A leucine just past a proline, in a loop of the large ribosomal RNA subunit accumulation protein YceD from Oxalobacteraceae, lies where both chains of an antibody Fv meet their target. Nearby helices mix acidic and hydrophobic side chains. Every structure and outcome described here is computed, and none is a laboratory measurement.

Target sequence, possibly a single domain: MDAVLDDPGEFCRKNQQREGRVKVADLERLSVVCASKSGELQWAVTGRISPSGHSQLDLTVKGRIDLICQRCLEAFSFDLDSRAAIILAGSEEAADEIEDALDDDDPTEVIVGGEKIDILVLVEDEVLLTIPLSPRHDICPDTSRLVFGEKRESPFAVLKNLKTDGNKKN

Starting Fv: VH: DVKLQESGGGSVKLGGSLKLSCVVSGFIGSYILDSWVRQTPEKRLELVAVIQKKGGQTYYPDNVKGRFTISRDNAENTLYLQMSSLKSEDTALYYCARQELLLNLEIYWGQGTSVTVSS VL: DIQLTQSPASLAVSLGQRATISCRASQSVNRNDYSLLHWYQHKPGQPPKLLIKYATELESGVPARFSGSGSGTDFTLNIHPVEEEDTATYYCQHLLLYFETFGGGTKLEIK

A model of the two together, with the target as the first chain:
Amino acid sequence: MDAVLDDPGEFCRKNQQREGRVKVADLERLSVVCASKSGELQWAVTGRISPSGHSQLDLTVKGRIDLICQRCLEAFSFDLDSRAAIILAGSEEAADEIEDALDDDDPTEVIVGGEKIDILVLVEDEVLLTIPLSPRHDICPDTSRLVFGEKRESPFAVLKNLKTDGNKKN
Amino acid sequence: DVKLQESGGGSVKLGGSLKLSCVVSGFIGSYILDSWVRQTPEKRLELVAVIQKKGGQTYYPDNVKGRFTISRDNAENTLYLQMSSLKSEDTALYYCARQELLLNLEIYWGQGTSVTVSS
Amino acid sequence: DIQLTQSPASLAVSLGQRATISCRASQSVNRNDYSLLHWYQHKPGQPPKLLIKYATELESGVPARFSGSGSGTDFTLNIHPVEEEDTATYYCQHLLLYFETFGGGTKLEIK
Repeated sequence: MDAVLDDPGEFCRKNQQREGRVKVADLERLSVVCASKSGELQWAVTGRISPSGHSQLDLTVKGRIDLICQRCLEAFSFDLDSRAAIILAGSEEAADEIEDALDDDDPTEVIVGGEKIDILVLVEDEVLLTIPLSPRHDICPDTSRLVFGEKRESPFAVLKNLKTDGNKKN
Repeated sequence: DVKLQESGGGSVKLGGSLKLSCVVSGFIGSYILDSWVRQTPEKRLELVAVIQKKGGQTYYPDNVKGRFTISRDNAENTLYLQMSSLKSEDTALYYCARQELLLNLEIYWGQGTSVTVSS
Repeated sequence: DIQLTQSPASLAVSLGQRATISCRASQSVNRNDYSLLHWYQHKPGQPPKLLIKYATELESGVPARFSGSGSGTDFTLNIHPVEEEDTATYYCQHLLLYFETFGGGTKLEIK
């Protein structure tokens, strides 16, 4: 299992590296927000000691996921190429101190490290953090022809007759 | 232990302004966004503002857009809600919240701070 | 824009009986294998408390007398047997990233 770091501290001290692939379908949290479970992500992680002396993971995630466009409500493919710096803290107190010391615009994440780290959790976290608040196509397709057209003609005509009988606008 | 604590609530006249604060302590790890949610006197829960962790993008429902501003000061671990042009419908109990990643639905709530808008 | 309609608005139930609360969404809240519909309990002086996630999954530490059912647009929260401590307002919630909508709430009282 290449995705689990059994000794994250040593991984960082020895500047170790790992890489792998993961299907979107195998990422349960990401699957909740995606339009489909299609797709695969490439990830890589490098361990190091930060300039401030902390164990740090440098993660990259690349790939494509399907999202729901918030303009037209149709699925679209979202390309991602994301990087994260993640400092591993030994306790909640230590993590809070590290977070407080970061500059306001520093994107570095701080997490409490256990004895083991599941890289796929970090990959999934990074993808979720990268999704914009309102995902959209660059240019939305014309969906009126593909989805609605010609396949369901008549309900409006029936409803119109019923409604005009009822009460309409004087 | 994660703790969110609101302050800055009170009574204010129509058209007035008020700034709410929410101090976050004990939080570690990944979160997606911070938000303000209010409970009206009619007991409805309403989202009023969101700020995304990564990139700082914000969202406001139409009924507060242009009047409310959410911001975050990471050095002070504090979330703010600047409210202006206050209306009677803004009377509510205001909660701050921090949302972790979706499947676990770890939303950390504050205890609430009360805002009363009176004529 | 998804709207959630809860019924009833108020409910009085005897100790030990069943309370049933409905939530209807204006559009399906399903995404792949999940219903993005959650249930909260809110008591005065306390923050909202998550009871049920993804329509049916009981949150850790919540008593088994709470249960949820439904998918798509129609959802139900059941409390059986009802206990005195269950006096509260109950909300359904749809949440997808920042798209958050609450139902209007159902006030449960014990007779």

Numbering is sequential along each chain. Binder residues are marked VH or VL, and unmarked residues belong to the target. Each step mutates the template, the best design so far, and is compared with it.

Step 1 combines Y to E at VH position 31, Q to V at VH position 57 and L to A at VL position 36, and scores below the template. VH E31 brings a negative charge close to E109. In CDR-H2, VH V57 cannot make glutamine's hydrogen bond to the L133 backbone, while VL A36 no longer reaches V32. The pose shifts, and any of these changes could be responsible. The starting design stays.

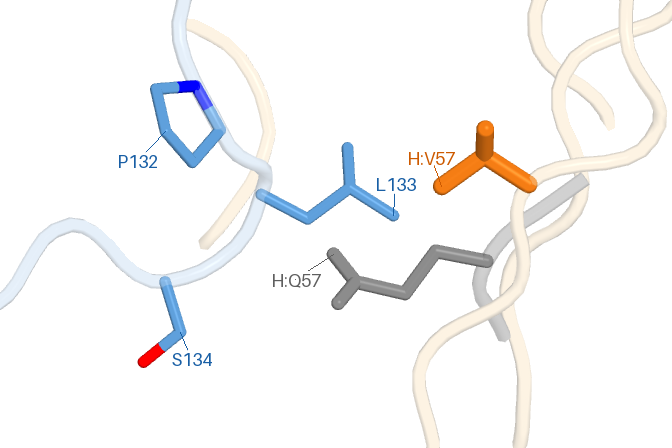
Q to V at VH position 57 beside P132, L133 and S134, with the old side chain gray, the new one orange and the target blue. The close-ups each come from a single predicted structure, whose polar contacts are dashed; the text counts only contacts that most of the models share.

Step 2 introduces S to R at VH position 30, L to T at VH position 103 and L to F at VL position 96. The combination is computed to be favorable. In CDR-H1, the serine only grazed D125, whereas VH R30 forms salt bridges with E109 and E126 and lies against I111 and L129. A long, positively tipped side chain plausibly suits this mixed acidic and greasy patch. VH T103 gives up packing on E28 and R29, and VL F96 keeps contact with V33. With a shifted pose, this becomes the template.

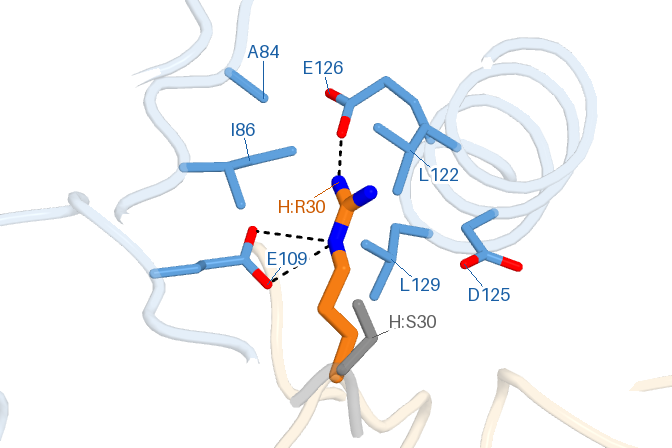
S to R at VH position 30, shown with E109, D125, E126 and L129.

Step 3, with Y to V at VH position 31, K to Y at VH position 54 and F to L at VL position 99, scores above the template. The pose moves again. VH V31 nestles against D125, L128 and L129, where tyrosine only brushed L129. VH Y54 trades lysine's salt bridge with E126 for packing on E109 and hydrogen bonds to E99 and the V110 backbone. VL position 99 remains peripheral. All three mutations carry forward.

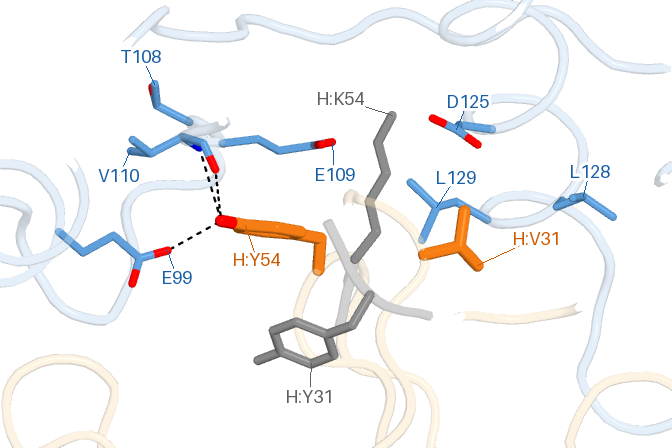
K to Y at VH position 54 and Y to V at VH position 31 near E99, E109, V110 and L129, with the old binder overlaid on the new pose.

In step 4, Q to D at VH position 57 and L to M at VL position 97 are together computed to be unfavorable. By now VH Q57 hydrogen bonds to the backbone of L129, I131 and L133. Aspartate keeps only the L133 bond, probably because it is shorter and lacks an amide donor. VL M97 retains V33 and I131 but loses P135. Neither is kept.

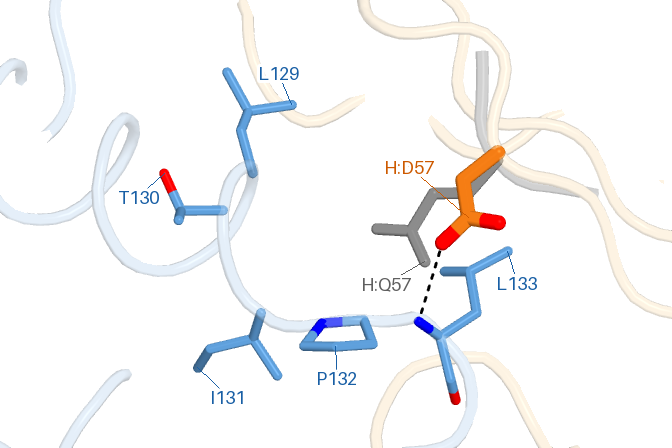
Q to D at VH position 57 beside target residues L129 through L133.

Step 5 pairs T to W at VH position 103 with N to L at VL position 32 and scores about level with the template. VH W103 rests on R29, which threonine hardly reached. VL L32 exchanges hydrogen bonds to the S31 and C34 backbone for packing on S31, V32 and K37. Gains and losses may cancel, and the template stands.

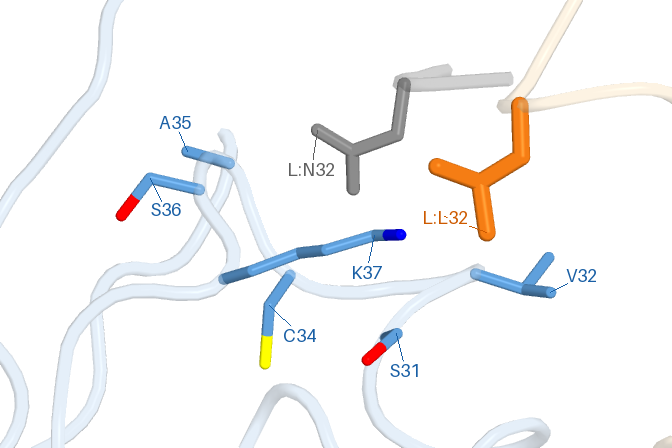
N to L at VL position 32, shown with S31, V32, C34 and K37.

Step 6 restores three starting residues: R to S at VH position 30, Y to K at VH position 54 and T to L at VH position 103. It scores far below the template. Serine forfeits the salt bridges with E109 and E126, and although VH K54 pairs with E126, tyrosine's bonds to E99 and V110 are gone. Packing by VH L103 on R29 and V32 apparently cannot compensate. The reversions are dropped.

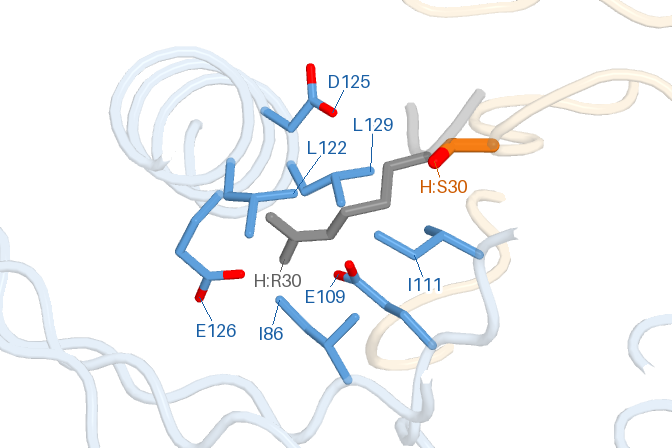
R to S at VH position 30, shown with I86, E109, I111 and E126.

Step 7 makes Q to E at VH position 57, L to D at VH position 102 and F to L at VL position 96, a set computed to be unfavorable. Glutamate matches glutamine's length yet keeps only the backbone bond to L133, suggesting that the amide itself matters. VH D102 loses contact with R29, and VL L96 moves from V33 and Q70 to I68 as the pose shifts. The template is retained.

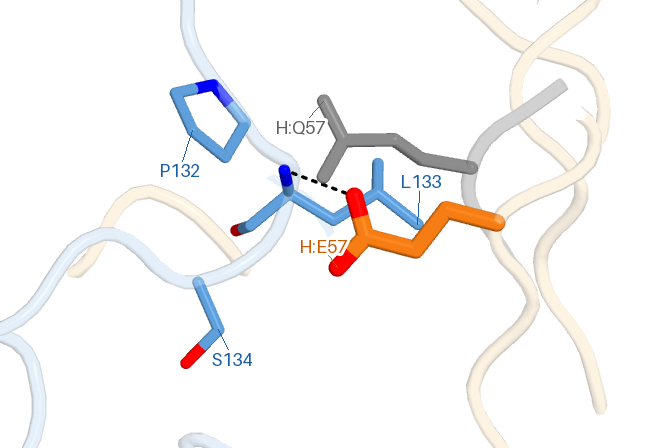
Q to E at VH position 57 near P132, L133 and S134, with the old binder overlaid on the new pose.

Step 8 applies R to S at VH position 30, V to F at VH position 31 and Y to K at VH position 54, and is computed to be strongly unfavorable. In the altered pose, VH S30 takes over the bonds to E99 and V110, VH K54 pairs with E109 and E126, and VH F31 packs on I111 and L129. Similar contacts thus survive, so they explain little. This discarded design shares with step 6 the joint loss of VH R30 and VH Y54, which is the likelier cause.

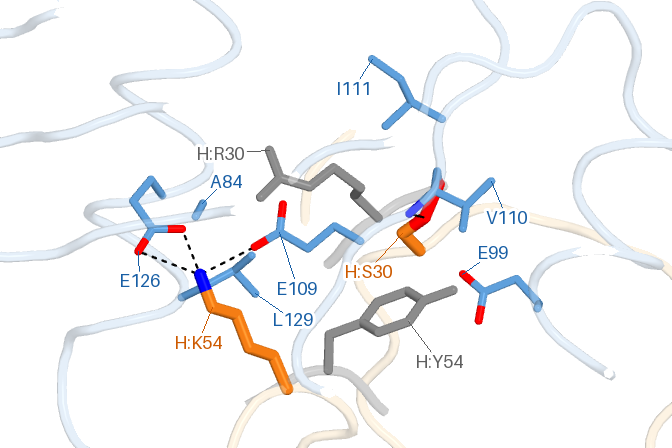
R to S at VH position 30 and Y to K at VH position 54 near E99, E109, V110 and E126, with the old binder overlaid on the new pose.

With Y to L at VH position 54, T to I at VH position 58 and R to L at VL position 31, step 9 scores below the template. VH L54 packs on E109 and L129 but has no hydroxyl for E99 or V110. VH position 58 stays marginal, and VL L31 adds F156 to its contacts with V33 and I68. The pose shifts, and the extra hydrophobic contact seems insufficient. Nothing carries forward.

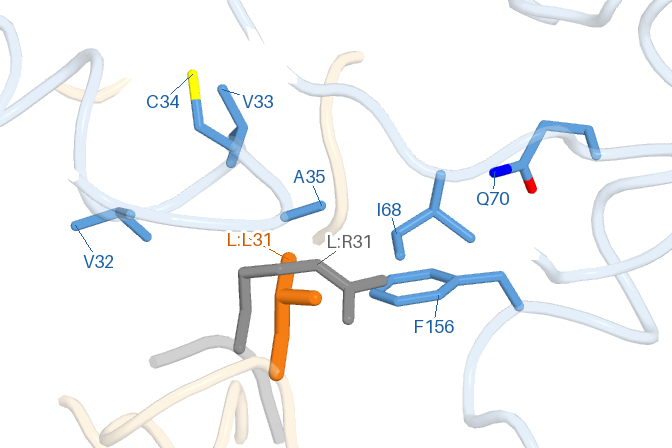
R to L at VL position 31, shown with V33, I68 and F156.

Step 10 joins R to K at VH position 30 with Y to L at VH position 54, and also scores below the template. Lysine forms salt bridges with E109 and D125 but lacks arginine's contacts with E126, I86 and the L122 backbone. Leucine again removes tyrosine's hydrogen bonds. The pair is rejected, hinting that charge and bulk alone do not reproduce these side chains.

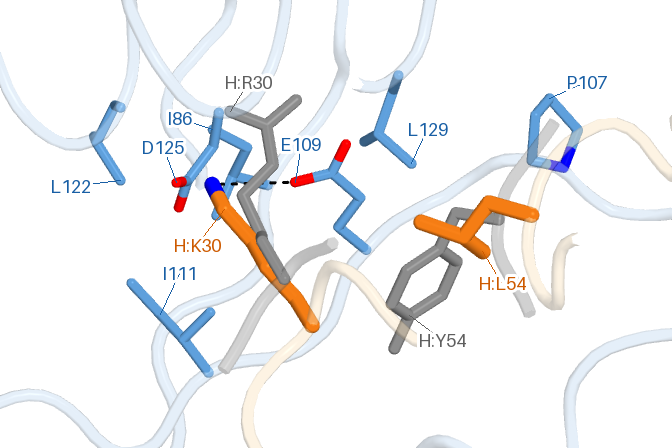
R to K at VH position 30 and Y to L at VH position 54, shown with E109, I111, D125 and L129.

The mutations of step 11, F to I at VH position 27, R to E at VL position 31 and L to F at VL position 99, are computed to be unfavorable. The ring of VH F27 lay across E92, A95, E99 and V112, whereas isoleucine only skims that helix. VL E31 loosens from V33 and I68, while VL F99 finds L159 in a shifted pose. Lost packing is a plausible cost, and the template holds.

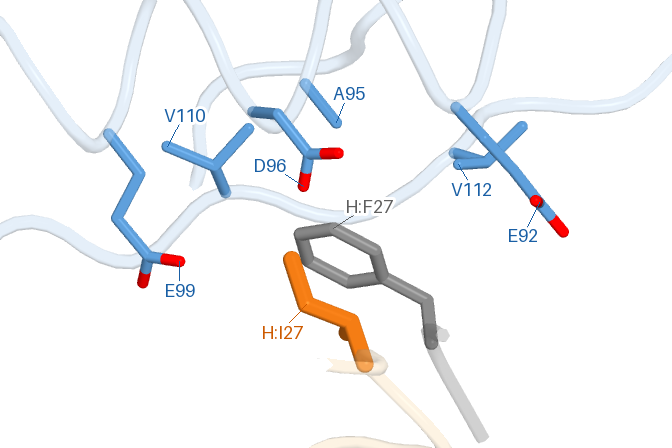
F to I at VH position 27, shown with E92, A95, E99 and V112.

Step 12 brings Y to E at VH position 54, Q to G at VH position 57 and N to H at VL position 32, and scores far below the template. VH E54 puts an acid near E109 and makes little contact, while VH G57 abandons glutamine's backbone bonds. VL H32 preserves the bonds to S31 and C34, so the CDR-H2 mutations are the likelier culprits. None is adopted.

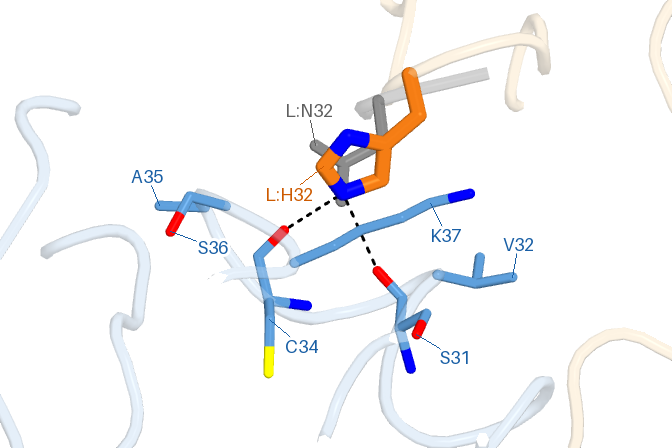
N to H at VL position 32, shown with S31, C34, S36 and K37.

In step 13, R to K at VH position 30, N to A at VL position 32 and L to G at VL position 36 score below the template. Lysine again misses E126 and the L122 backbone, this time with VH Y54 present. In CDR-L1, VL A32 loses the bonds to S31 and C34, and VL G36 leaves V32. The blame cannot be divided, and all are set aside.

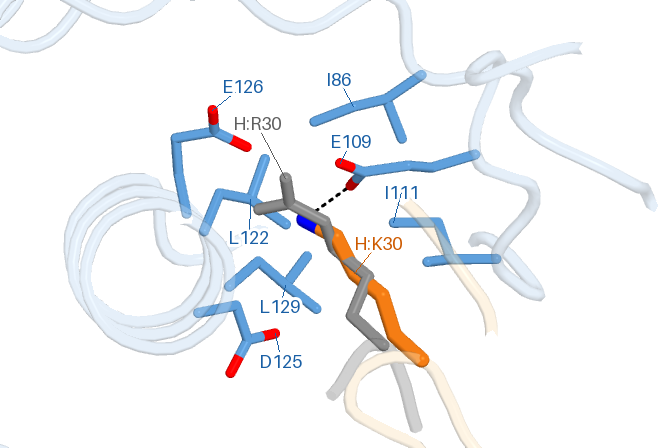
R to K at VH position 30, shown with E109, L122, D125 and E126.

Step 14 couples L to P at VH position 102 with L to F at VL position 36 and is computed to be favorable. Where leucine leaned on R29, VH P102 packs against V33 and L128, and its ring may also stiffen CDR-H3. VL F36 keeps the contact with V32 using a broader surface. Both suit a hydrophobic patch, though neither is tested alone. They enter the template.

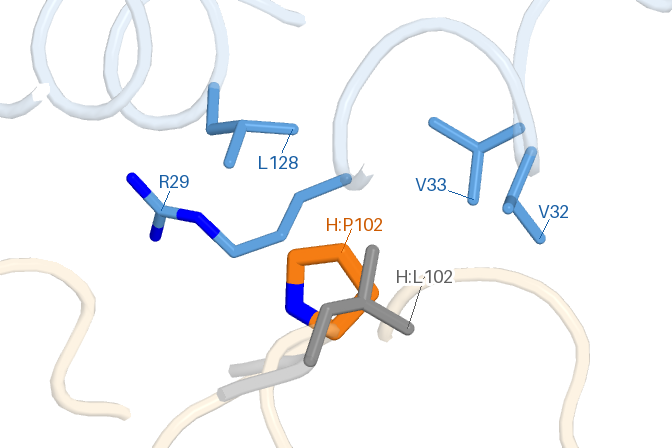
L to P at VH position 102, shown with R29, V32, V33 and L128.

Step 15 tries K to D at VH position 53, Y to W at VL position 34 and F to Y at VL position 36, and scores below the template. VH D53 cannot keep lysine's salt bridge with E99. Both enlarged VL rings lose steady contact with V32, perhaps because they fit poorly there. These mutations are dropped.

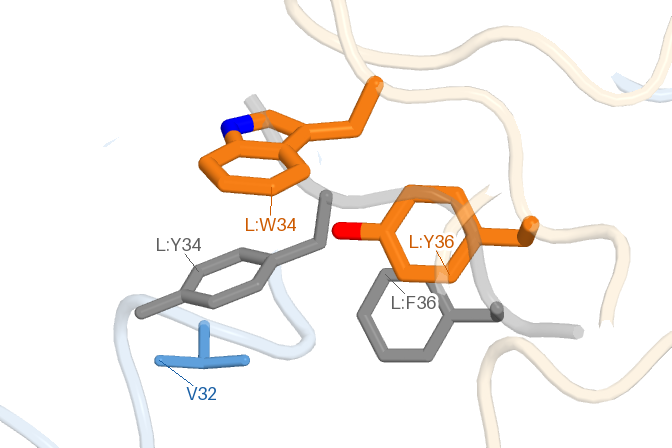
Y to W at VL position 34 and F to Y at VL position 36, shown with V32.

The best design is the template from step 14, which scores far above the start and has a confidently predicted interface. It carries VH R30, V31, Y54, P102 and T103, with VL F36, F96 and L99.

Final Fv: VH: DVKLQESGGGSVKLGGSLKLSCVVSGFIGRVILDSWVRQTPEKRLELVAVIQKYGGQTYYPDNVKGRFTISRDNAENTLYLQMSSLKSEDTALYYCARQELPTNLEIYWGQGTSVTVSS VL: DIQLTQSPASLAVSLGQRATISCRASQSVNRNDYSFLHWYQHKPGQPPKLLIKYATELESGVPARFSGSGSGTDFTLNIHPVEEEDTATYYCQHLFLYLETFGGGTKLEIK

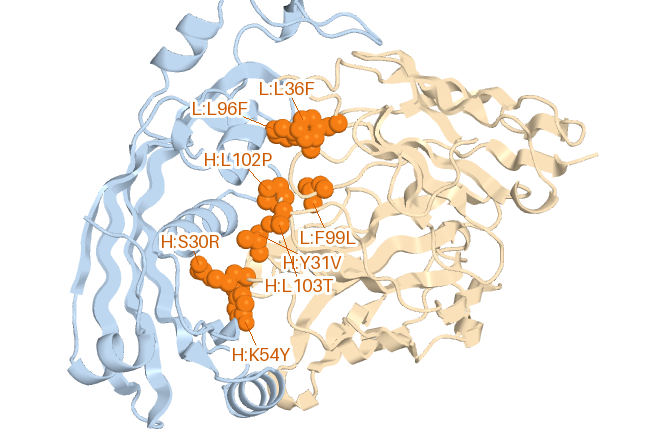
The final complex, with the target pale blue, the binder pale orange and side chains that differ from the start as orange spheres.

Although the mutations come in groups, the predictions favor a consistent chemistry. The acidic patch prefers arginine at VH position 30, reaching E109 and E126, and tyrosine at VH position 54, bonding to E99 and the V110 backbone. The backbone from L129 to L133 is best served by glutamine at VH position 57. Compact hydrophobic residues at VH positions 31 and 102 cover L128, L129 and V33, while phenylalanines at VH position 27 and VL positions 36 and 96 rest on A95, V32 and V33, respectively. The predictions argue against acids at VH positions 31, 53, 54 and 57, against removing the side chains that cover V32, and especially against giving up VH Y54 together with either VH R30 for serine or VH Q57 for glycine.